Engineer: A lone arginine stands out at this site, on a helix just past a phenylalanine-bearing loop. The target is a universal stress protein from Algoriphagus, possibly just one domain of it, and the binder is a nanobody.

Target: MYQKIALAIAFSPRIEALISETKRLVELFESELILIHVGKKTDELVQKLEGLVENAQLPKDRTKIIWKEGKPGKMILEACRDEKVDLLVAGALKMKVF

Starting nanobody: QVQLQESGGGLVQAGGSLRLSCAASGSIFGSGDMGWYRQAPGKQRELLASIDYYGGTDYADSVKDRFTISRDNAKNTVYLQINSLKPEDTAVYYCNSRDPDNFFDPEDYWGQGTQVTVSS

How do they meet?

Analyst: Structures and binding effects alike come from computation, with nothing measured. Numbering runs sequentially along each chain, with no antibody scheme. In the binder's CDR3, D99 and D101 form salt bridges with that arginine, target R14, while F103 and F104 settle against a largely nonpolar patch. In CDR2, Y53 and Y54 cover the target loop from F11 to P13.

Engineer: The starting design is the current lead. What does D58Y/D101G do?

Analyst: It brings a large predicted loss, with no reliable binding pose. Binder D58 only grazes target K40, but D101 hydrogen-bonds to S12 and pairs with R14. Glycine can do neither, which makes it the likelier culprit, though the swaps are not separated.

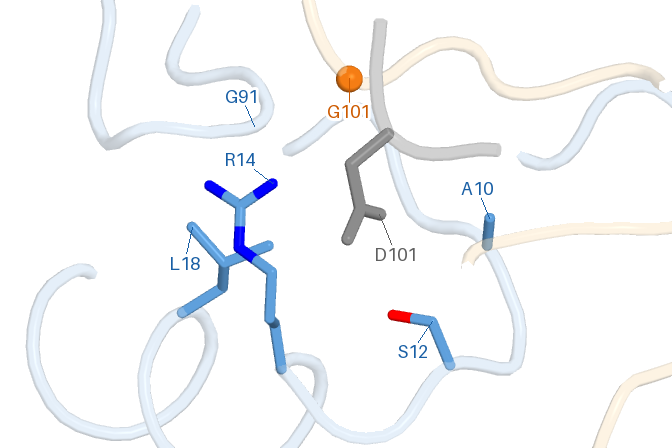
D101G near target A10, S12 and R14, with the old side chain gray, the new one orange and target residues blue. Dashes in these pictures mark polar contacts in a single prediction; a bond that most other predictions lack is treated as absent in the text.

Engineer: And D58G/F104K?

Analyst: Predicted binding is sharply reduced, and the placement becomes uncertain. Binder F104 lies against target G73, I76, L77 and L88. Lysine would bring a charge to that greasy surface, probably a greater cost than losing D58's faint contact with K40.

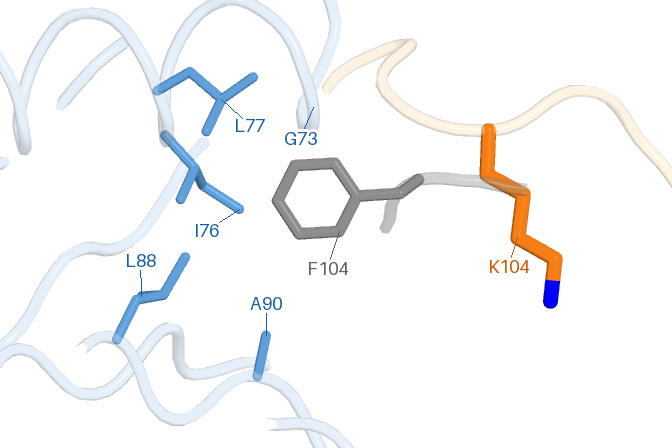
F104K laid onto the earlier design's pose, beside target G73, I76, L77 and L88.

Engineer: What about D99E/F104G?

Analyst: This variant is predicted to be very damaging, leaving no dependable pose. Glycine removes the ring that covers target I76, L77 and L88. Glutamate keeps D99's charge, but its extra length might disturb the salt bridge to R14. Either could contribute.

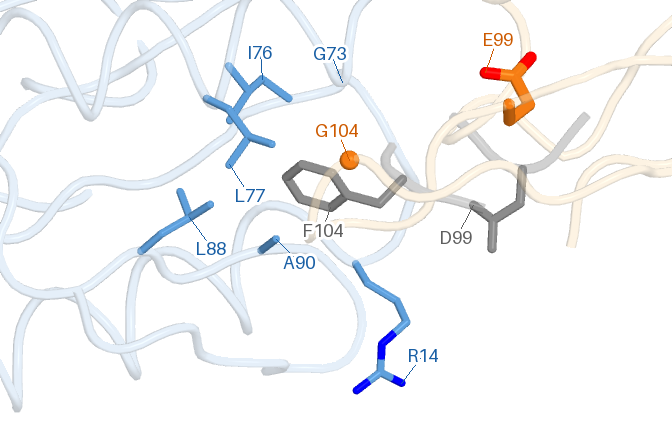
F104G and D99E with target R14, I76, L77 and L88.

Engineer: How does Y54L/D99E fare?

Analyst: It is predicted to impair binding severely, and no pose is trustworthy. Binder Y54 rests on target F11 and S12 and hydrogen-bonds to the S12 backbone. Leucine has neither the flat ring nor the hydroxyl. D99E is present again, however, so I cannot assign the loss to position 54.

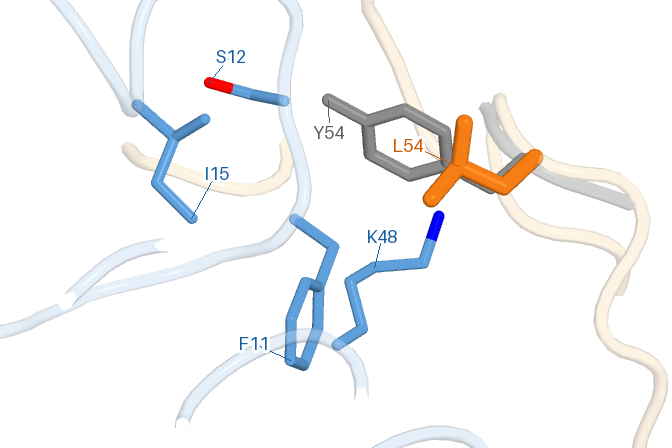
Y54L laid onto the earlier design's pose, near target F11, S12, I15 and K48.

Engineer: What happens with F104L alone?

Analyst: A large predicted loss follows, again without a settled pose. This isolates binder position 104. Leucine is nonpolar too, so hydrophobicity seems insufficient, and spanning target G73, I76, L77 and L88 probably takes phenylalanine's broad face. That also fits the variants with lysine and glycine here.

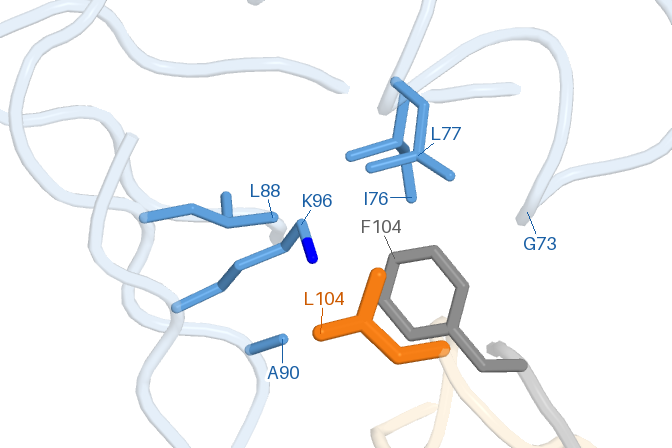
F104L against target G73, I76, L77 and L88.

Engineer: And F29Y/Y53G?

Analyst: Predicted binding falls steeply, and the complex is poorly defined. Binder F29, in CDR1, has no persistent target contact, whereas Y53 leans on target P13. Aromatic rings sit well against proline, so removing this one is a plausible cause, although F29Y could affect its own loop.

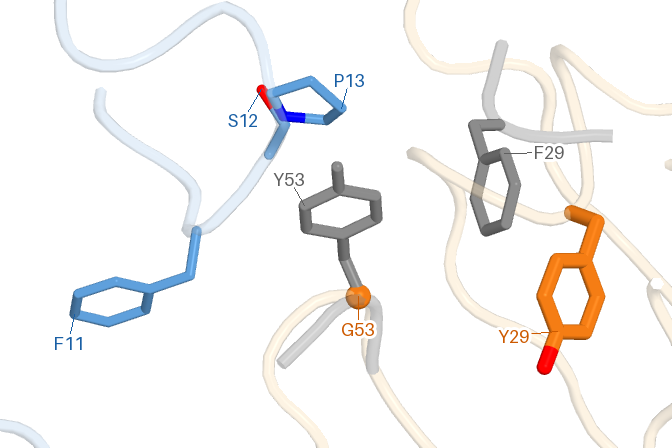
Y53G and F29Y laid onto the earlier design's pose, with target F11, S12 and P13.

Engineer: What does G30L/Y54H give?

Analyst: It is predicted to be highly damaging, with no convincing placement. Histidine offers target F11 a smaller, more polar ring than binder Y54 does. G30 makes no lasting contact, but replacing glycine can strain a loop, so the cause remains open.

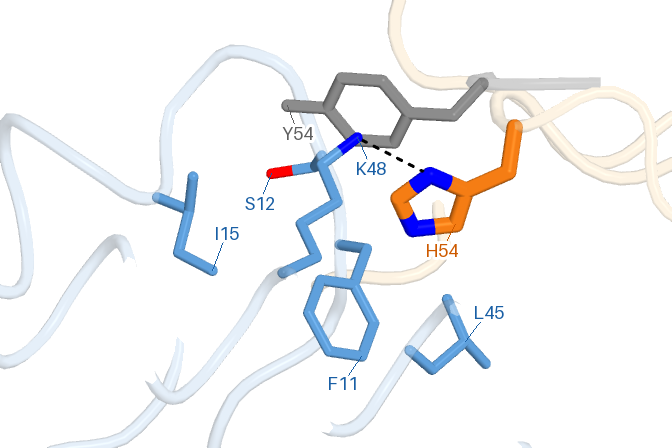
Y54H near target F11, S12, I15 and K48.

Engineer: How about D52M/G56Y?

Analyst: That is a predicted gain, and it becomes the current lead. Neither original binder residue holds a steady contact. Now M52 lies against target F11, Y56 brushes E44, and the unchanged Y54 also engages K48. Methionine's flexible, nonpolar chain suits a phenyl ring, and the wider CDR2 footprint may explain the gain, but the credit belongs to the pair.

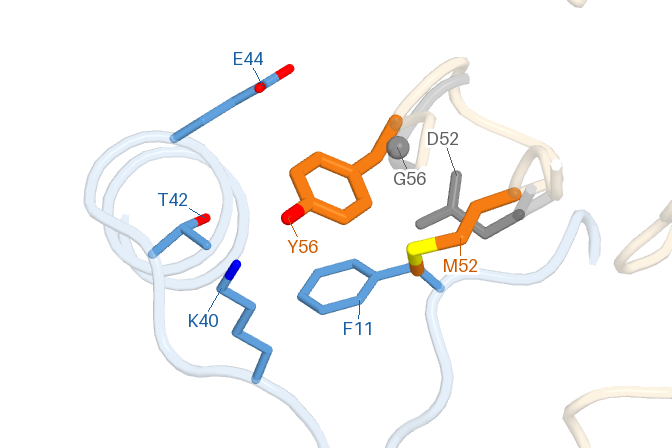
G56Y and D52M with target F11, K40, T42 and E44.

Engineer: From that lead, what does Y56G/D101Y do?

Analyst: Predicted binding is greatly reduced, and the pose can no longer be trusted. Glycine gives up binder Y56's light touch on target E44, while a bulky tyrosine replaces the aspartate that hydrogen-bonds to S12. The starting design has a defined pose with G56, so I suspect D101Y more.

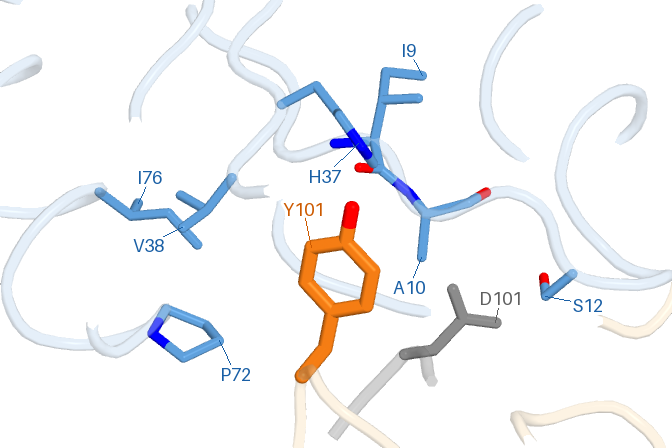
D101Y laid onto the earlier design's pose, near target I9, A10, S12 and P72.

Engineer: And S31G/Y54F?

Analyst: This pair is predicted to be advantageous and takes over as the current lead. Binder position 31 loses a faint contact with target P13. F54 keeps F11 and K48, but drops the contacts with S12 and I15, including the hydrogen bond to the S12 backbone. The hydroxyl thus seems dispensable here, though lost contacts do not explain a gain, and neither swap is isolated.

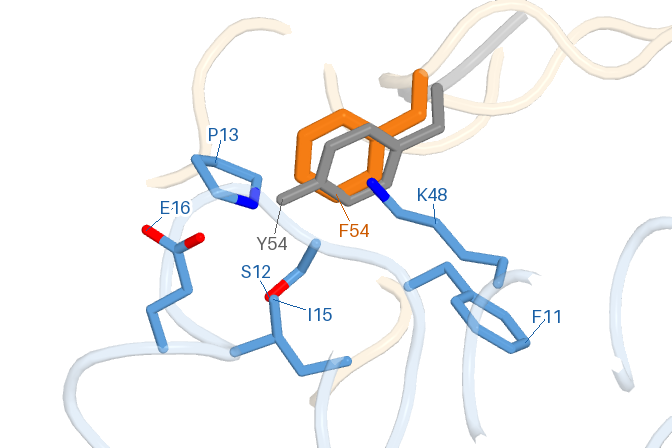
Y54F among target F11, S12, I15 and K48.

Engineer: What about I28Y?

Analyst: It is predicted to be tolerated, with binding essentially unchanged. Neither isoleucine nor tyrosine at this binder CDR1 position engages the target steadily, so the ring apparently adds nothing. The current lead keeps I28.

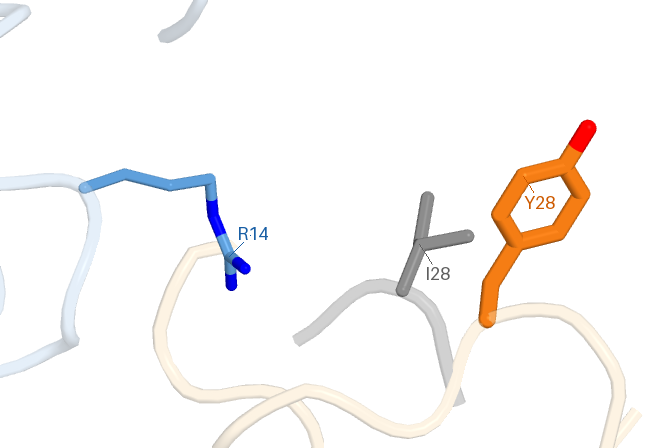
I28Y with target R14.

Engineer: How does Y56P come out?

Analyst: It is predicted to impair binding, so Y56 stays. In the current lead, binder Y56 lies along target E44 and L45, whereas proline retains only E44. Its compact ring probably cannot reach the nonpolar leucine, and it may also constrain the CDR2 backbone.

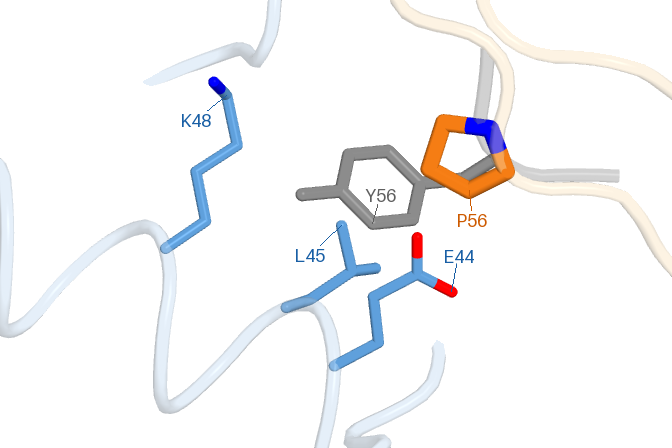
Y56P beside target E44, L45 and K48.

Engineer: And G32Y?

Analyst: Predicted binding is improved, making this variant the current lead. Binder position 32 has no steady target contact before or after. Its effect shows up at binder Y53, which now rests on target F11 and S12 as well as P13. I infer that the new ring supports or repositions CDR2.

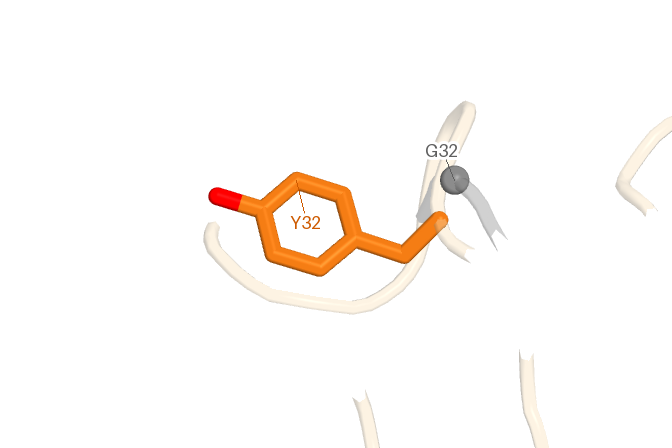
G32Y, with no target residue close enough to be drawn.

Engineer: What does Y56N/P100W do?

Analyst: It produces a large predicted loss and leaves the pose unresolved. In this lead, binder Y56 hydrogen-bonds to target T42 and covers E44 and L45, while P100 sits against S12. Asparagine is probably too short to do all that, and tryptophan may crowd CDR3 between its two aspartates. Their shares cannot be separated.

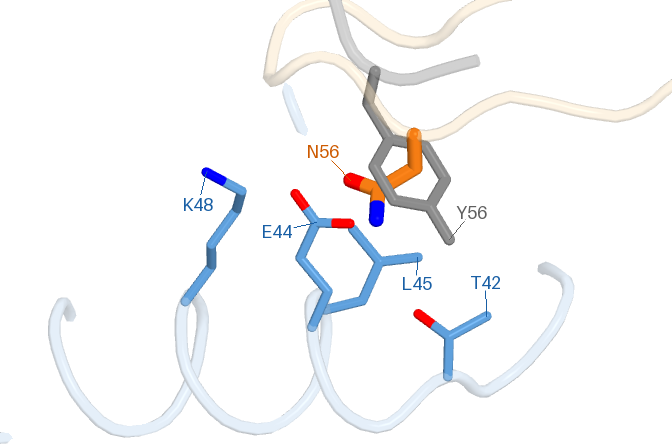
Y56N near target T42, E44, L45 and K48.

Engineer: And F103I?

Analyst: The swap is predicted to be severely damaging. Binder F103 nestles among target A8, I9, A10, P72, I76 and A90, and its backbone hydrogen-bonds to that of G73. Isoleucine keeps only A8, P72 and I76, and the backbone bond disappears. The shorter, branched side chain apparently underfills the pocket, and a new hydrogen bond from binder Y53 to the S12 backbone does not compensate.

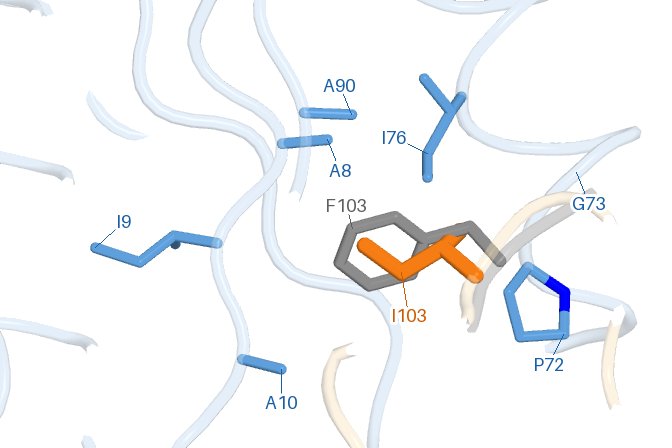
F103I among target A8, I9, A10, P72, G73, I76 and A90.

Engineer: What about F54D/N102L?

Analyst: Predicted binding is reduced, so neither swap is kept. Binder D54 forms a salt bridge with target K48 but gives up the ring's packing against F11 and K48. Position 102 makes no steady contact either way. Elsewhere, binder Y53 gains a hydrogen bond to the S12 backbone, and P100 loses its S12 contact. The charge pair may be a poor trade for nonpolar coverage, though N102L could also unsettle CDR3.

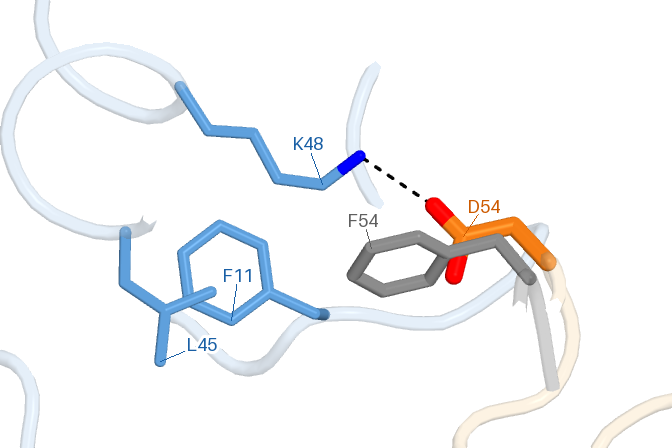
F54D with target F11, L45 and K48.

Engineer: Which design is best overall?

Analyst: The one carrying S31G/G32Y/D52M/Y54F/G56Y. It shows a large predicted gain over the start, and its interface is confidently modelled.

Final nanobody: QVQLQESGGGLVQAGGSLRLSCAASGSIFGGYDMGWYRQAPGKQRELLASIMYFGYTDYADSVKDRFTISRDNAKNTVYLQINSLKPEDTAVYYCNSRDPDNFFDPEDYWGQGTQVTVSS

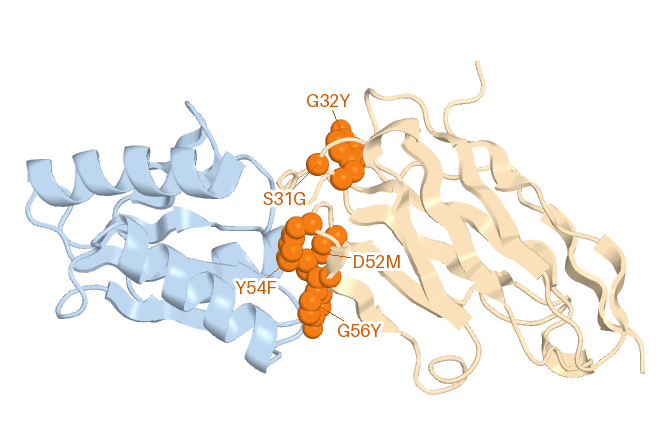
The whole final complex, with the target pale blue, the binder pale orange and side chains that differ from the start as orange spheres.

Engineer: So what does this target want from a binder?

Analyst: The predictions favor phenylalanine at binder 103, filling the pocket around target A8, P72 and I76, and at 104, covering I76, L77 and L88. Even nonpolar replacements, isoleucine at 103 or leucine at 104, bring large predicted losses. They also favor keeping binder D99 and D101 against target R14, with P100 beside S12, although that evidence comes only from paired swaps.

In CDR2, the favored arrangement surrounds target F11 with binder M52, Y53 and F54. Y56 reaches T42, E44 and L45, and D58 pairs with K40. Tyrosine at binder 32 seems to help indirectly. Avoid shrinking the interface aromatics or removing the acids that face R14, and be wary of trading a well-seated ring for a salt bridge.